Designing a minibinder against a DUF924 domain-containing protein

Our target is a DUF924 domain-containing protein from Rhodospirillales, possibly a single domain of it: MGVVTAAEVLAFWFGELTPGDWFSGGADIDARIRDRLADSYHAAAEGVLDAWADTSDGALALLILLDQVPRNLFRGDALAFATDARAQELATRAVARAQDLEQPVDRRLFFYLPFEHAEEIVLQDCCVALVAERIGAGQHLDYAERHREVIRRFGRFPHRNGILGRTCTAAEQEYLAQPGAGF

We start from this helical minibinder of 69 residues: MMTPKERREFEAILRLLRIMVQSAVRQIDESGGDPAEKERLKARLRAMEENPAQFEEALRFIPRLRRYR

In silico complex, binder last:
């Protein structure tokens, strides 16, 4: 499948996939995402689709491509995180332009997930505040708060250390030994 | 006169700025160091809130964010 439009990204992500697919999908879902969106991800990663950010729908589609899709394409590989910094910058600009508020509540999460994935406490604080105010209490806020607590403790996500070739501290090794570490 | 869209964008910039300033103030308060310097740094953060247009440019230089090419 070649490079699709922003509308086609959104129709696939929200119309064909379910929340279970987004957060608990396995190899079948990864294969569907690769088939439909891999060419578009690579175009986004190269900057070819940057003009999509001029509209709320385009920004949302671009955030899905840069923050979500690589996690499906490169599961267990450092490449899964390769475009996180660009997604964080795009999300910051999109929120500063109120583009998240142009979307229904059930789609807003994808403007904030790049912040949730950031190893920066300021962006973690943004995620928690925006989810609380613009989505509300529930599972998404709980996950945002849990991510922030890890960044408050360690300044980074210890579960990425192996993939990224980073040496764990003793405190991080102790954390990783606990059930549920790494979300 | 601001349009409704321009008002929403202005308020969104202000909200994001306030979240980030509040986070930075907490970090300053929790750090060690000279109380007078801490107050000076917090005053600089307040000055940023008075210039929200410069806020978008300043975000490129937040520590730990990836630098631009």
């Amino acid at each position: 499948m070649g490079v699709v439009t922003a509308a086609e990204v959104l129709a696939f992500w929200f119309g064909e996939l379910t929340p279970g697919d987004w957060f608990s999908g396995g190899a079948d879902i990864d294969a569907r995402i690769r088939d439909r969106l891999a060419d578009s991800y690579h175009a986004a990663a190269e900057g070819v689709l940057d003009a999509w950010a001029d509209t709320s729908d385009g920004a949302l589609a671009l955030l899905i491509l840069l923050d979500q899709v690589p996690r499906n394409l490169f599961r267990g590989d450092a490449l899964a995180f390769a475009t996180d910094a660009r997604a964080q910058e795009l999300a910051t600009r999109a929120v500063a332009r109120a583009q998240d508020l142009e979307q229904p509540v059930d789609r807003r999460l994808f403007f904030y997930l790049p912040f949730e994935h950031a190893e920066e406490i300021v962006l973690q604080d943004c995620c928690v505040a925006l989810v609380a105010e613009r989505i509300g209490a529930g599972q998404h806020l709980d996950y945002a708060e849990r991510h922030r607590e890890v960044i408050r403790r360690f300044g980074r996500f210890p579960h990425r250390n192996g993939i990224l070739g980073r040496t764990c501290t003793a405190a991080e090794q102790e954390y990783l030994a606990q059930p549920g570490a790494g979300f | 006169m601001m349009t409704p869209k321009e008002r929403r964008e202005f308020e969104a910039i202000l909200r994001l700025l306030r979240i980030m300033v509040q986070s930075a103030v907490r970090q300053i308060d929790e750090s060690g160091g000279d109380p007078a310097e801490k107050e000076r740094l917090k005053a600089r953060l307040r000055a940023m809130e008075e210039n929200p247009a410069q806020f978008e440019e300043a975000l490129r230089f937040i520590p730990r964010l990836r630098r631009y090419r």

Let's look at the site, which is mostly helical. Target residues V95, A96, A98, I121, V122, C126, A129 and L130 offer a nonpolar surface, accompanied by the acidic E120, D125 and E133 and the basic R97 and R152. The binder lays helix 1 across it, using A12, I13, L16, I19 and M20. Binder S23 hydrogen-bonds to target D125, while binder R15 and R26 form salt bridges with E133 and D125, respectively. Any residue numbered above 69 belongs to the target.

Every structure and every effect on binding here is predicted by computation, not measured. Each candidate is made from the best design so far, the incumbent, and compared with it.

1. We begin with R8→W/S23→W/R64→N/Y68→V, which is expected to be a far weaker binder. The candidate cannot be placed reliably on the target, so we have only the old contacts to go on. Binder S23 sits against V122 and hydrogen-bonds to D125, and binder R64 rests on E120. A bulky tryptophan may not fit where the serine does, though any of the changes could contribute.

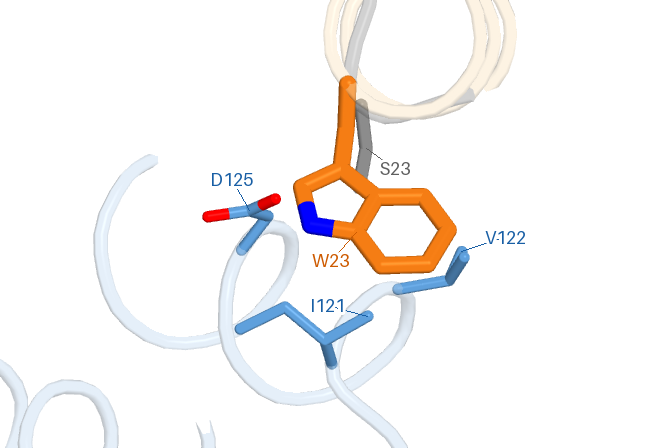
S23→W near target I121, V122 and D125, with the candidate laid onto the earlier pose; the old side chain is gray, the new one orange and target residues blue. Here and below, any dashes link polar atoms that lie close in one sampled model; the text follows the consensus of the predictions, so the two can differ.

2. R44→E, on its own, is predicted to be highly advantageous and gives us a new incumbent. Neither side chain at this helix 2 position keeps contact with the target, yet the binder shifts. Its helix 3 now sets F55 against T92 and A96 and pairs E56 with R93, while its M20 leaves C126. The added contacts plausibly explain the gain, but how the charge reversal brings them about is unclear.

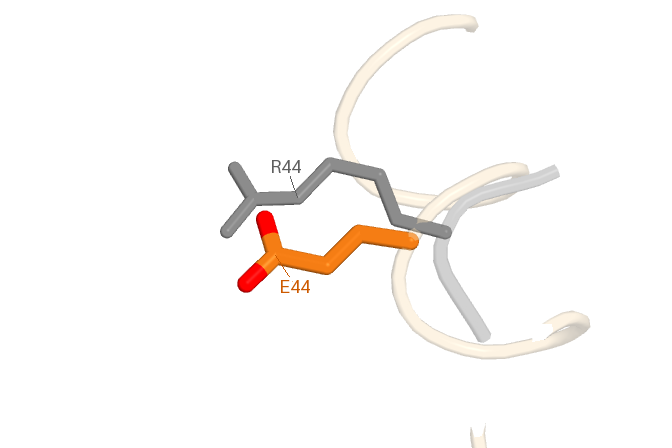
R44→E, with no target residue near enough to draw.

3. With R15→L/R26→A/R66→H, we expect a weaker binder, and the incumbent stays. These binder arginines form salt bridges with E133, D125 and E120, respectively. In their place, the leucine and histidine only graze the target, and the alanine makes no lasting contact. Losing charge pairing with these acidic residues is a likely cause, although we cannot say which loss matters.

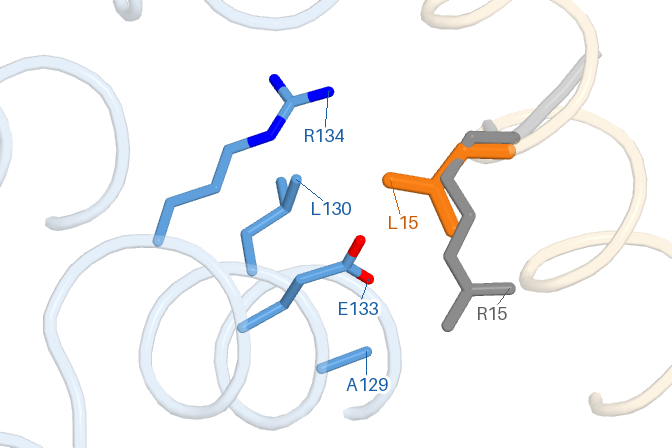
R15→L beside target A129, L130, E133 and R134.

4. Next comes R8→K/L59→H/R66→H, predicted to be severely damaging. Binder K8 settles against A98, and H66 keeps a hydrogen bond to E120 where arginine had a salt bridge. At binder position 59, leucine's contact with T92 gives way to histidine's with E89. A polar ring may suit that spot less well than an aliphatic side chain, but this candidate does not separate the effects.

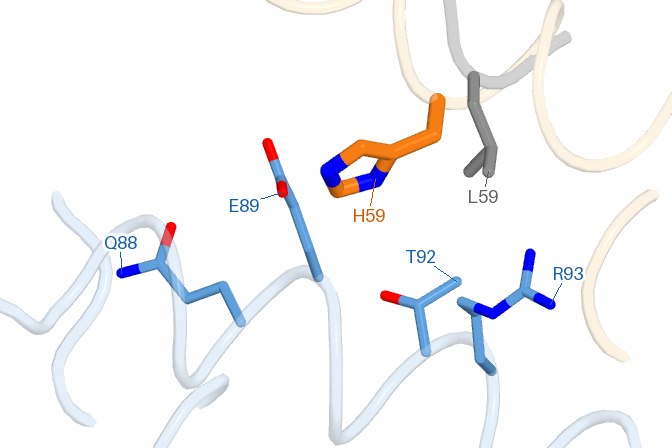
L59→H among target Q88, E89, T92 and R93.

5. I19→L/Q27→R/L59→V is predicted to be tolerated, with no gain to carry forward. Binder L19 keeps A129 but trades D125 and C126 for L130, and the shorter V59 only brushes T92. Binder R27 stays on I121 and adds a salt bridge to D125, while also approaching the positive R152. Attraction and repulsion may roughly cancel there.

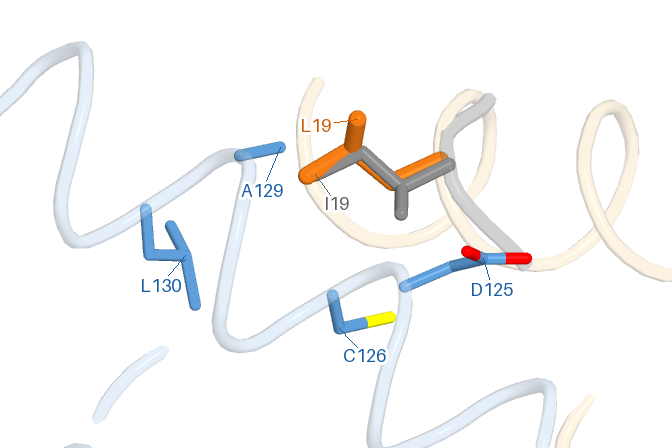
I19→L alongside target D125, C126, A129 and L130.

6. For Q54→D, the prediction is neutral, so we keep the incumbent. This binder loop residue has no persistent target contact as either glutamine or aspartate, which presumably leaves the new charge little to act on.

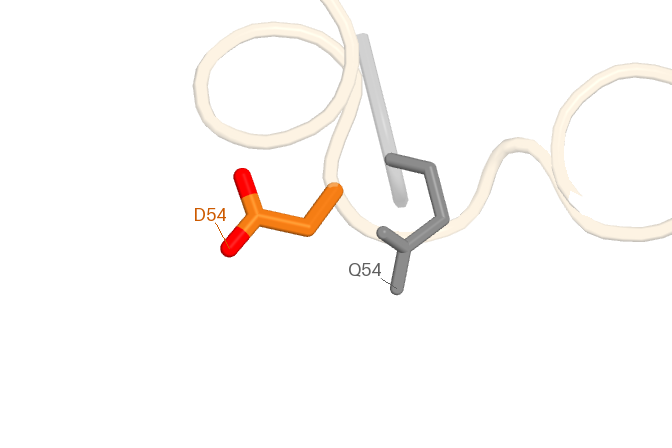
Q54→D, with the old binder laid onto the new pose and no target residue within drawing range.

7. The candidate F10→R/I13→L/L59→V/P63→R is expected to be a stronger binder and becomes the incumbent. Where binder P63 had no stable contact, R63 hydrogen-bonds to Q88 and forms a salt bridge with E120. Binder L13 adds a backbone hydrogen bond to its packing against A96, V59 holds T92, and R10 stays off the target. The new polar contacts are an appealing explanation, and removing a proline may also steady helix 3, but no single change can claim the credit.

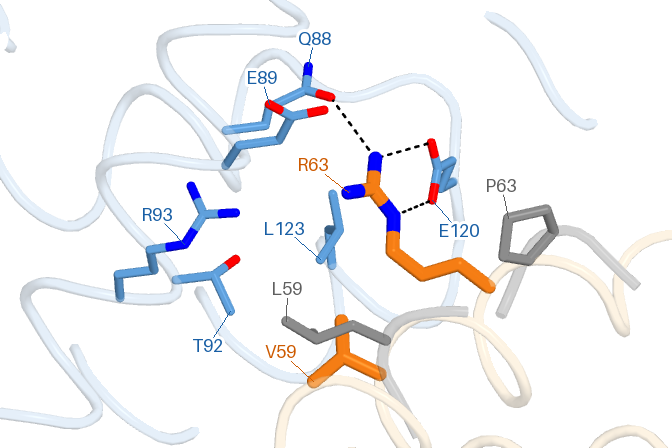
P63→R and L59→V with target Q88, E89, T92, R93, E120 and L123.

8. Now take I62→A, which is predicted to be tolerated but does not displace the incumbent. The alanine still meets V122 and also touches L123, so a large side chain seems unnecessary here. Small adjustments occur elsewhere, including loss of the backbone hydrogen bond between binder L13 and A96, with no evident net cost.

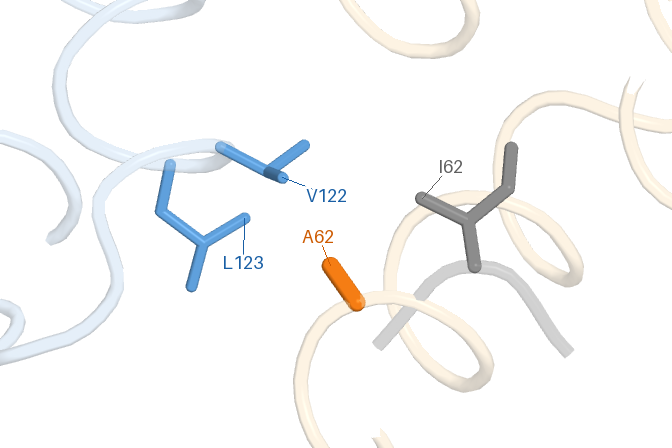
I62→A next to target V122 and L123.

9. Predicted binding is essentially unchanged by E9→R/L13→A/I19→L, and the incumbent remains. Binder R9 leans on R97, and L19 again exchanges D125 and C126 for L130. Binder A13 preserves both the packing and the backbone hydrogen bond with A96, which suggests that this contact asks little of side-chain size.

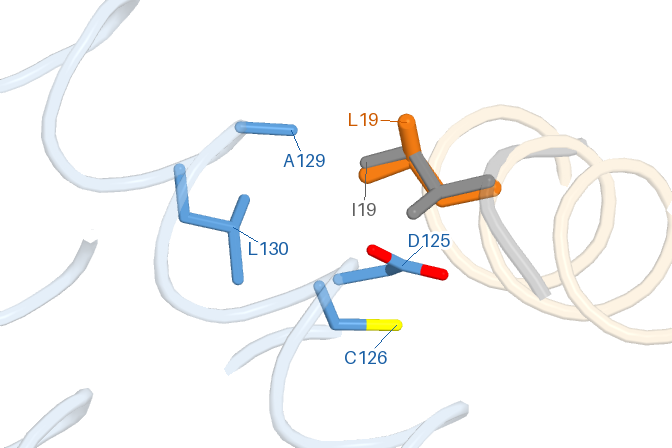
I19→L shown with target D125, C126, A129 and L130.

10. L13→V/V59→L/I62→A is predicted to be damaging, and we set it aside. Binder V13 touches A96 without the backbone hydrogen bond, L59 scarcely reaches T92, and R63 loses its bond to Q88. Binder A62 stays on V122. Since that alanine is tolerated alone, suspicion falls on the other changes or their combination. Valine, branched close to the backbone, generally suits a helix less well than leucine or alanine.

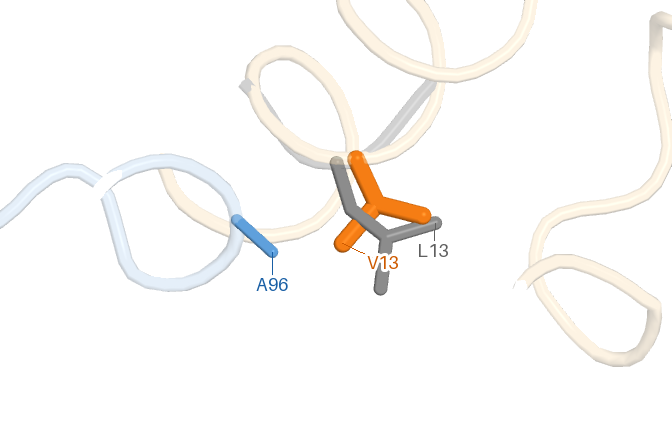
L13→V beside target A96.

11. K38→R makes no appreciable difference to predicted binding and is not kept. The change preserves a positive charge on binder helix 2, at a position where neither side chain engages the target.

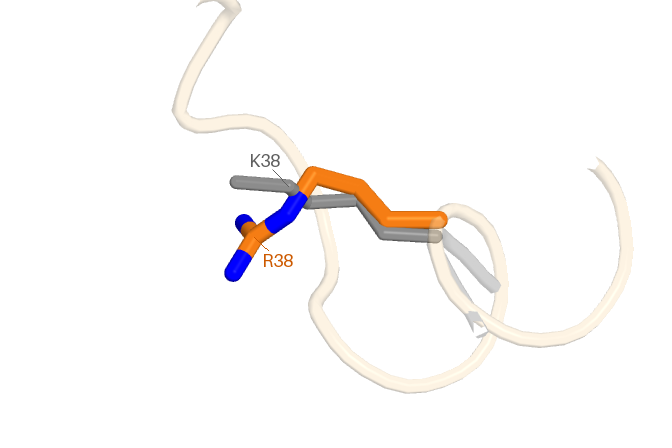
K38→R, with no target residue close enough to appear.

12. From L16→P/I19→L/E56→Q, we expect a much weaker binder. In the incumbent, L16 nestles among T92, V95, A96 and C126; proline meets only L130. The binder shifts, its A12 and L13 let go of A98 and A96, and its L19 rests on A129 alone. Binder Q56 touches T92 and R93 but cannot keep the salt bridge. I19→L has appeared in tolerated candidates, so the likelier culprits are the lost charge pair and the proline, which removes a well-seated side chain and tends to break helices.

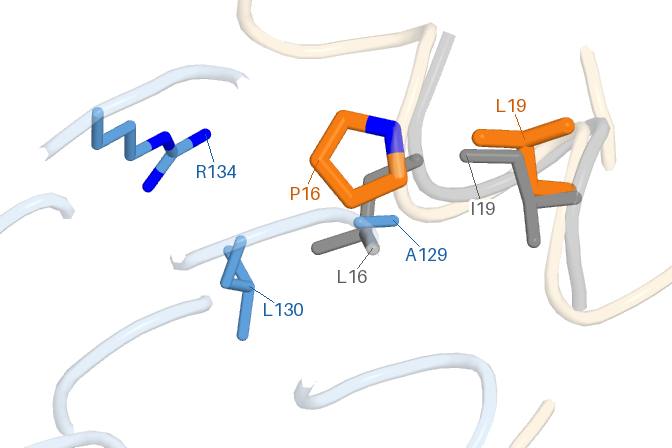
L16→P and I19→L near target A129, L130 and R134, with the old binder laid onto the new pose.

13. S31→R/A53→P/I62→A is predicted to be advantageous, and this candidate takes over as incumbent. Binder positions 31 and 53 stay clear of the target before and after, while position 62 leaves V122 for a glancing touch on T92. Along helix 3, F55 and V59 move from T92 to R93, F55 also gains R97, and R63 loses its bond to Q88. These exchanges do not clearly explain the gain. Proline might stiffen the loop before helix 3, but that is conjecture.

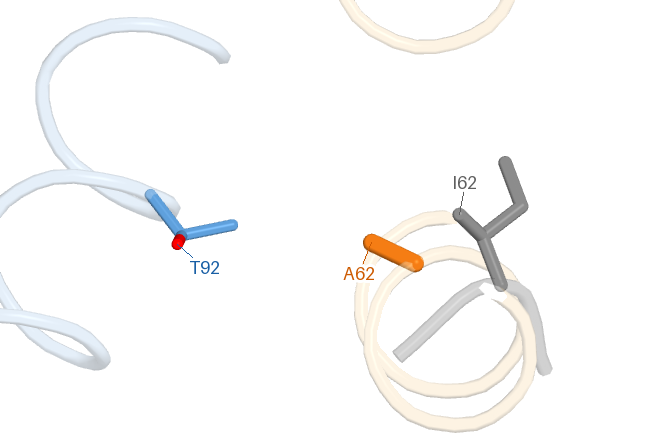
I62→A near target T92, with the old binder laid onto the new pose.

14. The prediction for K5→R/E9→R/K38→R/F55→H is a far weaker binder. Binder F55 lies against R93, A96 and R97, whereas histidine holds no lasting contact, and the binder changes position. None of the new arginines engages the target. Because E9→R and K38→R have both appeared without harm, we can reasonably suspect the loss of phenylalanine's nonpolar ring, though the added positive charge could contribute.

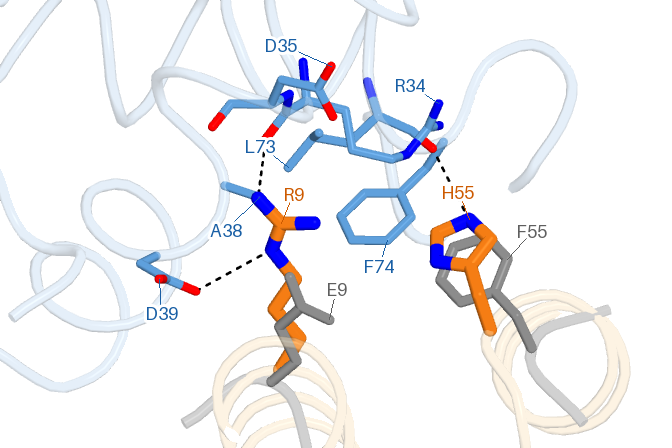
F55→H and E9→R with target R34, D35, A38, D39, L73 and F74, the old binder laid onto the new pose.

15. P4→R/L13→E/K38→R/P53→S is predicted to be tolerated, leaving the incumbent in place. Of these binder positions, only 13 meets the target, and glutamate replaces leucine's packing on A96 with a backbone hydrogen bond. Such a bond needs no particular side-chain chemistry, which may be why a charge is acceptable. The loop proline also appears dispensable, at least in this combination.

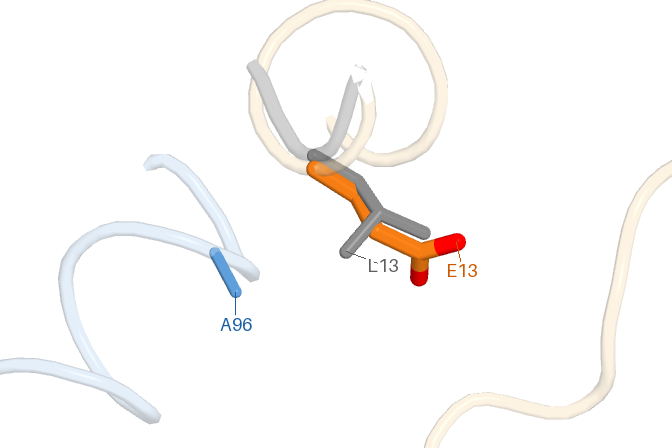
L13→E next to target A96.

16. R10→Y/L13→V/R31→S/R40→E is predicted to be strongly damaging. Binder V13 still touches A96, and the other changed positions remain off the target. The losses come elsewhere: binder I19 leaves L130, F55 leaves R93, and R66 gives up a salt bridge with E89. We again have valine at position 13, along with a sizeable drop in positive charge. Either might act indirectly, but contacts at the changed positions do not explain the result.

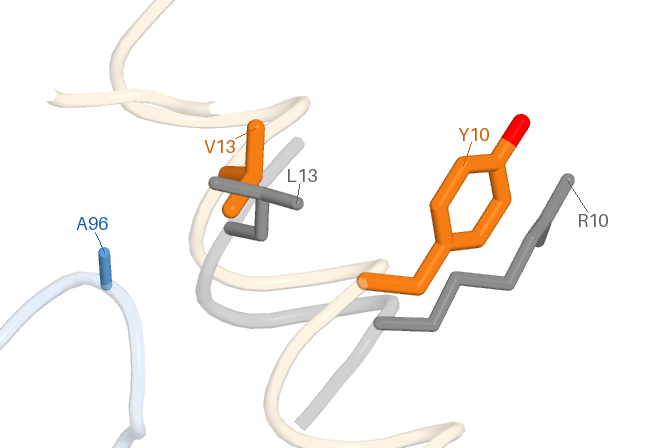
L13→V and R10→Y, drawn with target A96.

17. With R66→Q, binding is expected to stay about the same, and the change is not adopted. Binder R66 hydrogen-bonds to Q88, forms salt bridges with E89 and E120, and lies against L123; glutamine retains only the L123 contact. Those polar interactions apparently add little overall, perhaps because water competes well for charged groups at a protein surface.

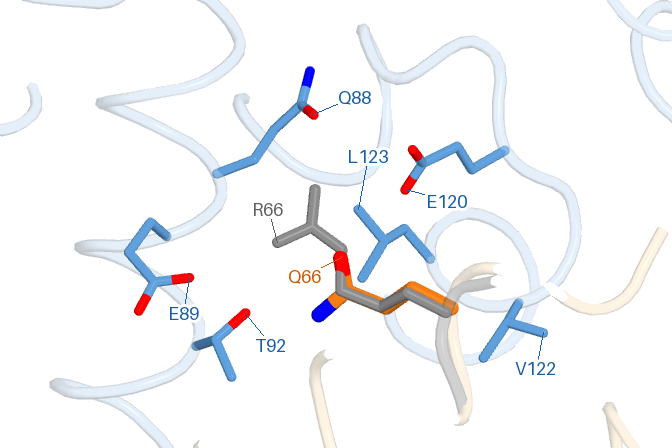
R66→Q among target Q88, E89, T92, E120, V122 and L123.

The best design overall is therefore candidate 13, which carries F10→R/I13→L/S31→R/R44→E/A53→P/L59→V/I62→A/P63→R. It is expected to be a far stronger binder than the starting design, and its interface is predicted with confidence.

Here is its sequence: MMTPKERREREALLRLLRIMVQSAVRQIDERGGDPAEKERLKAELRAMEENPPQFEEAVRFARRLRRYR

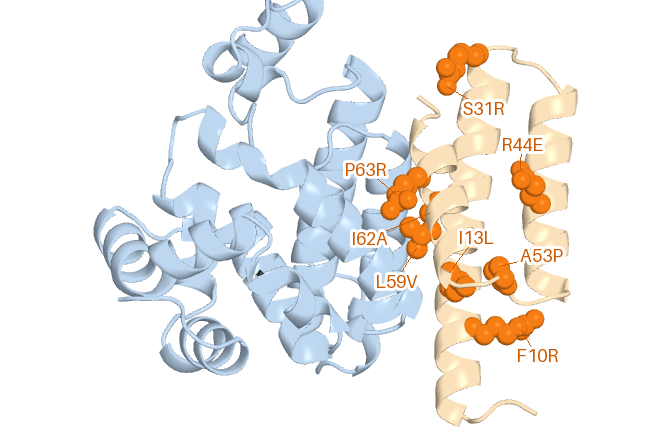
The whole final complex, with the target pale blue, the binder pale orange and side chains that differ from the start as orange spheres.

So what does this target want? The predictions favor an unbroken helix 1 with a nonpolar face: binder L16 among T92, V95, A96 and C126, M20 on V122 and C126, and isoleucine or leucine at position 19 against A129 and L130. Beside that face, the favored designs keep a small polar S23 at D125, with R15 and R26 paired to E133 and D125.

They also favor bringing helix 3 onto the target, with an aromatic F55 against R93, A96 and R97, an acidic E56 paired to R93, and an aliphatic residue at position 59. The F55 and E56 contacts arrive with R44→E, the only change predicted to help on its own, although it lies outside the interface. Binder R63 ends up paired with E89, position 62 can be small, and position 66 accepts glutamine.

What the predictions disfavor we must infer from combined changes: proline at binder position 16, a bulky residue at 23, histidine at 55 or 59, valine at 13, and stripping away several acid-facing arginines together.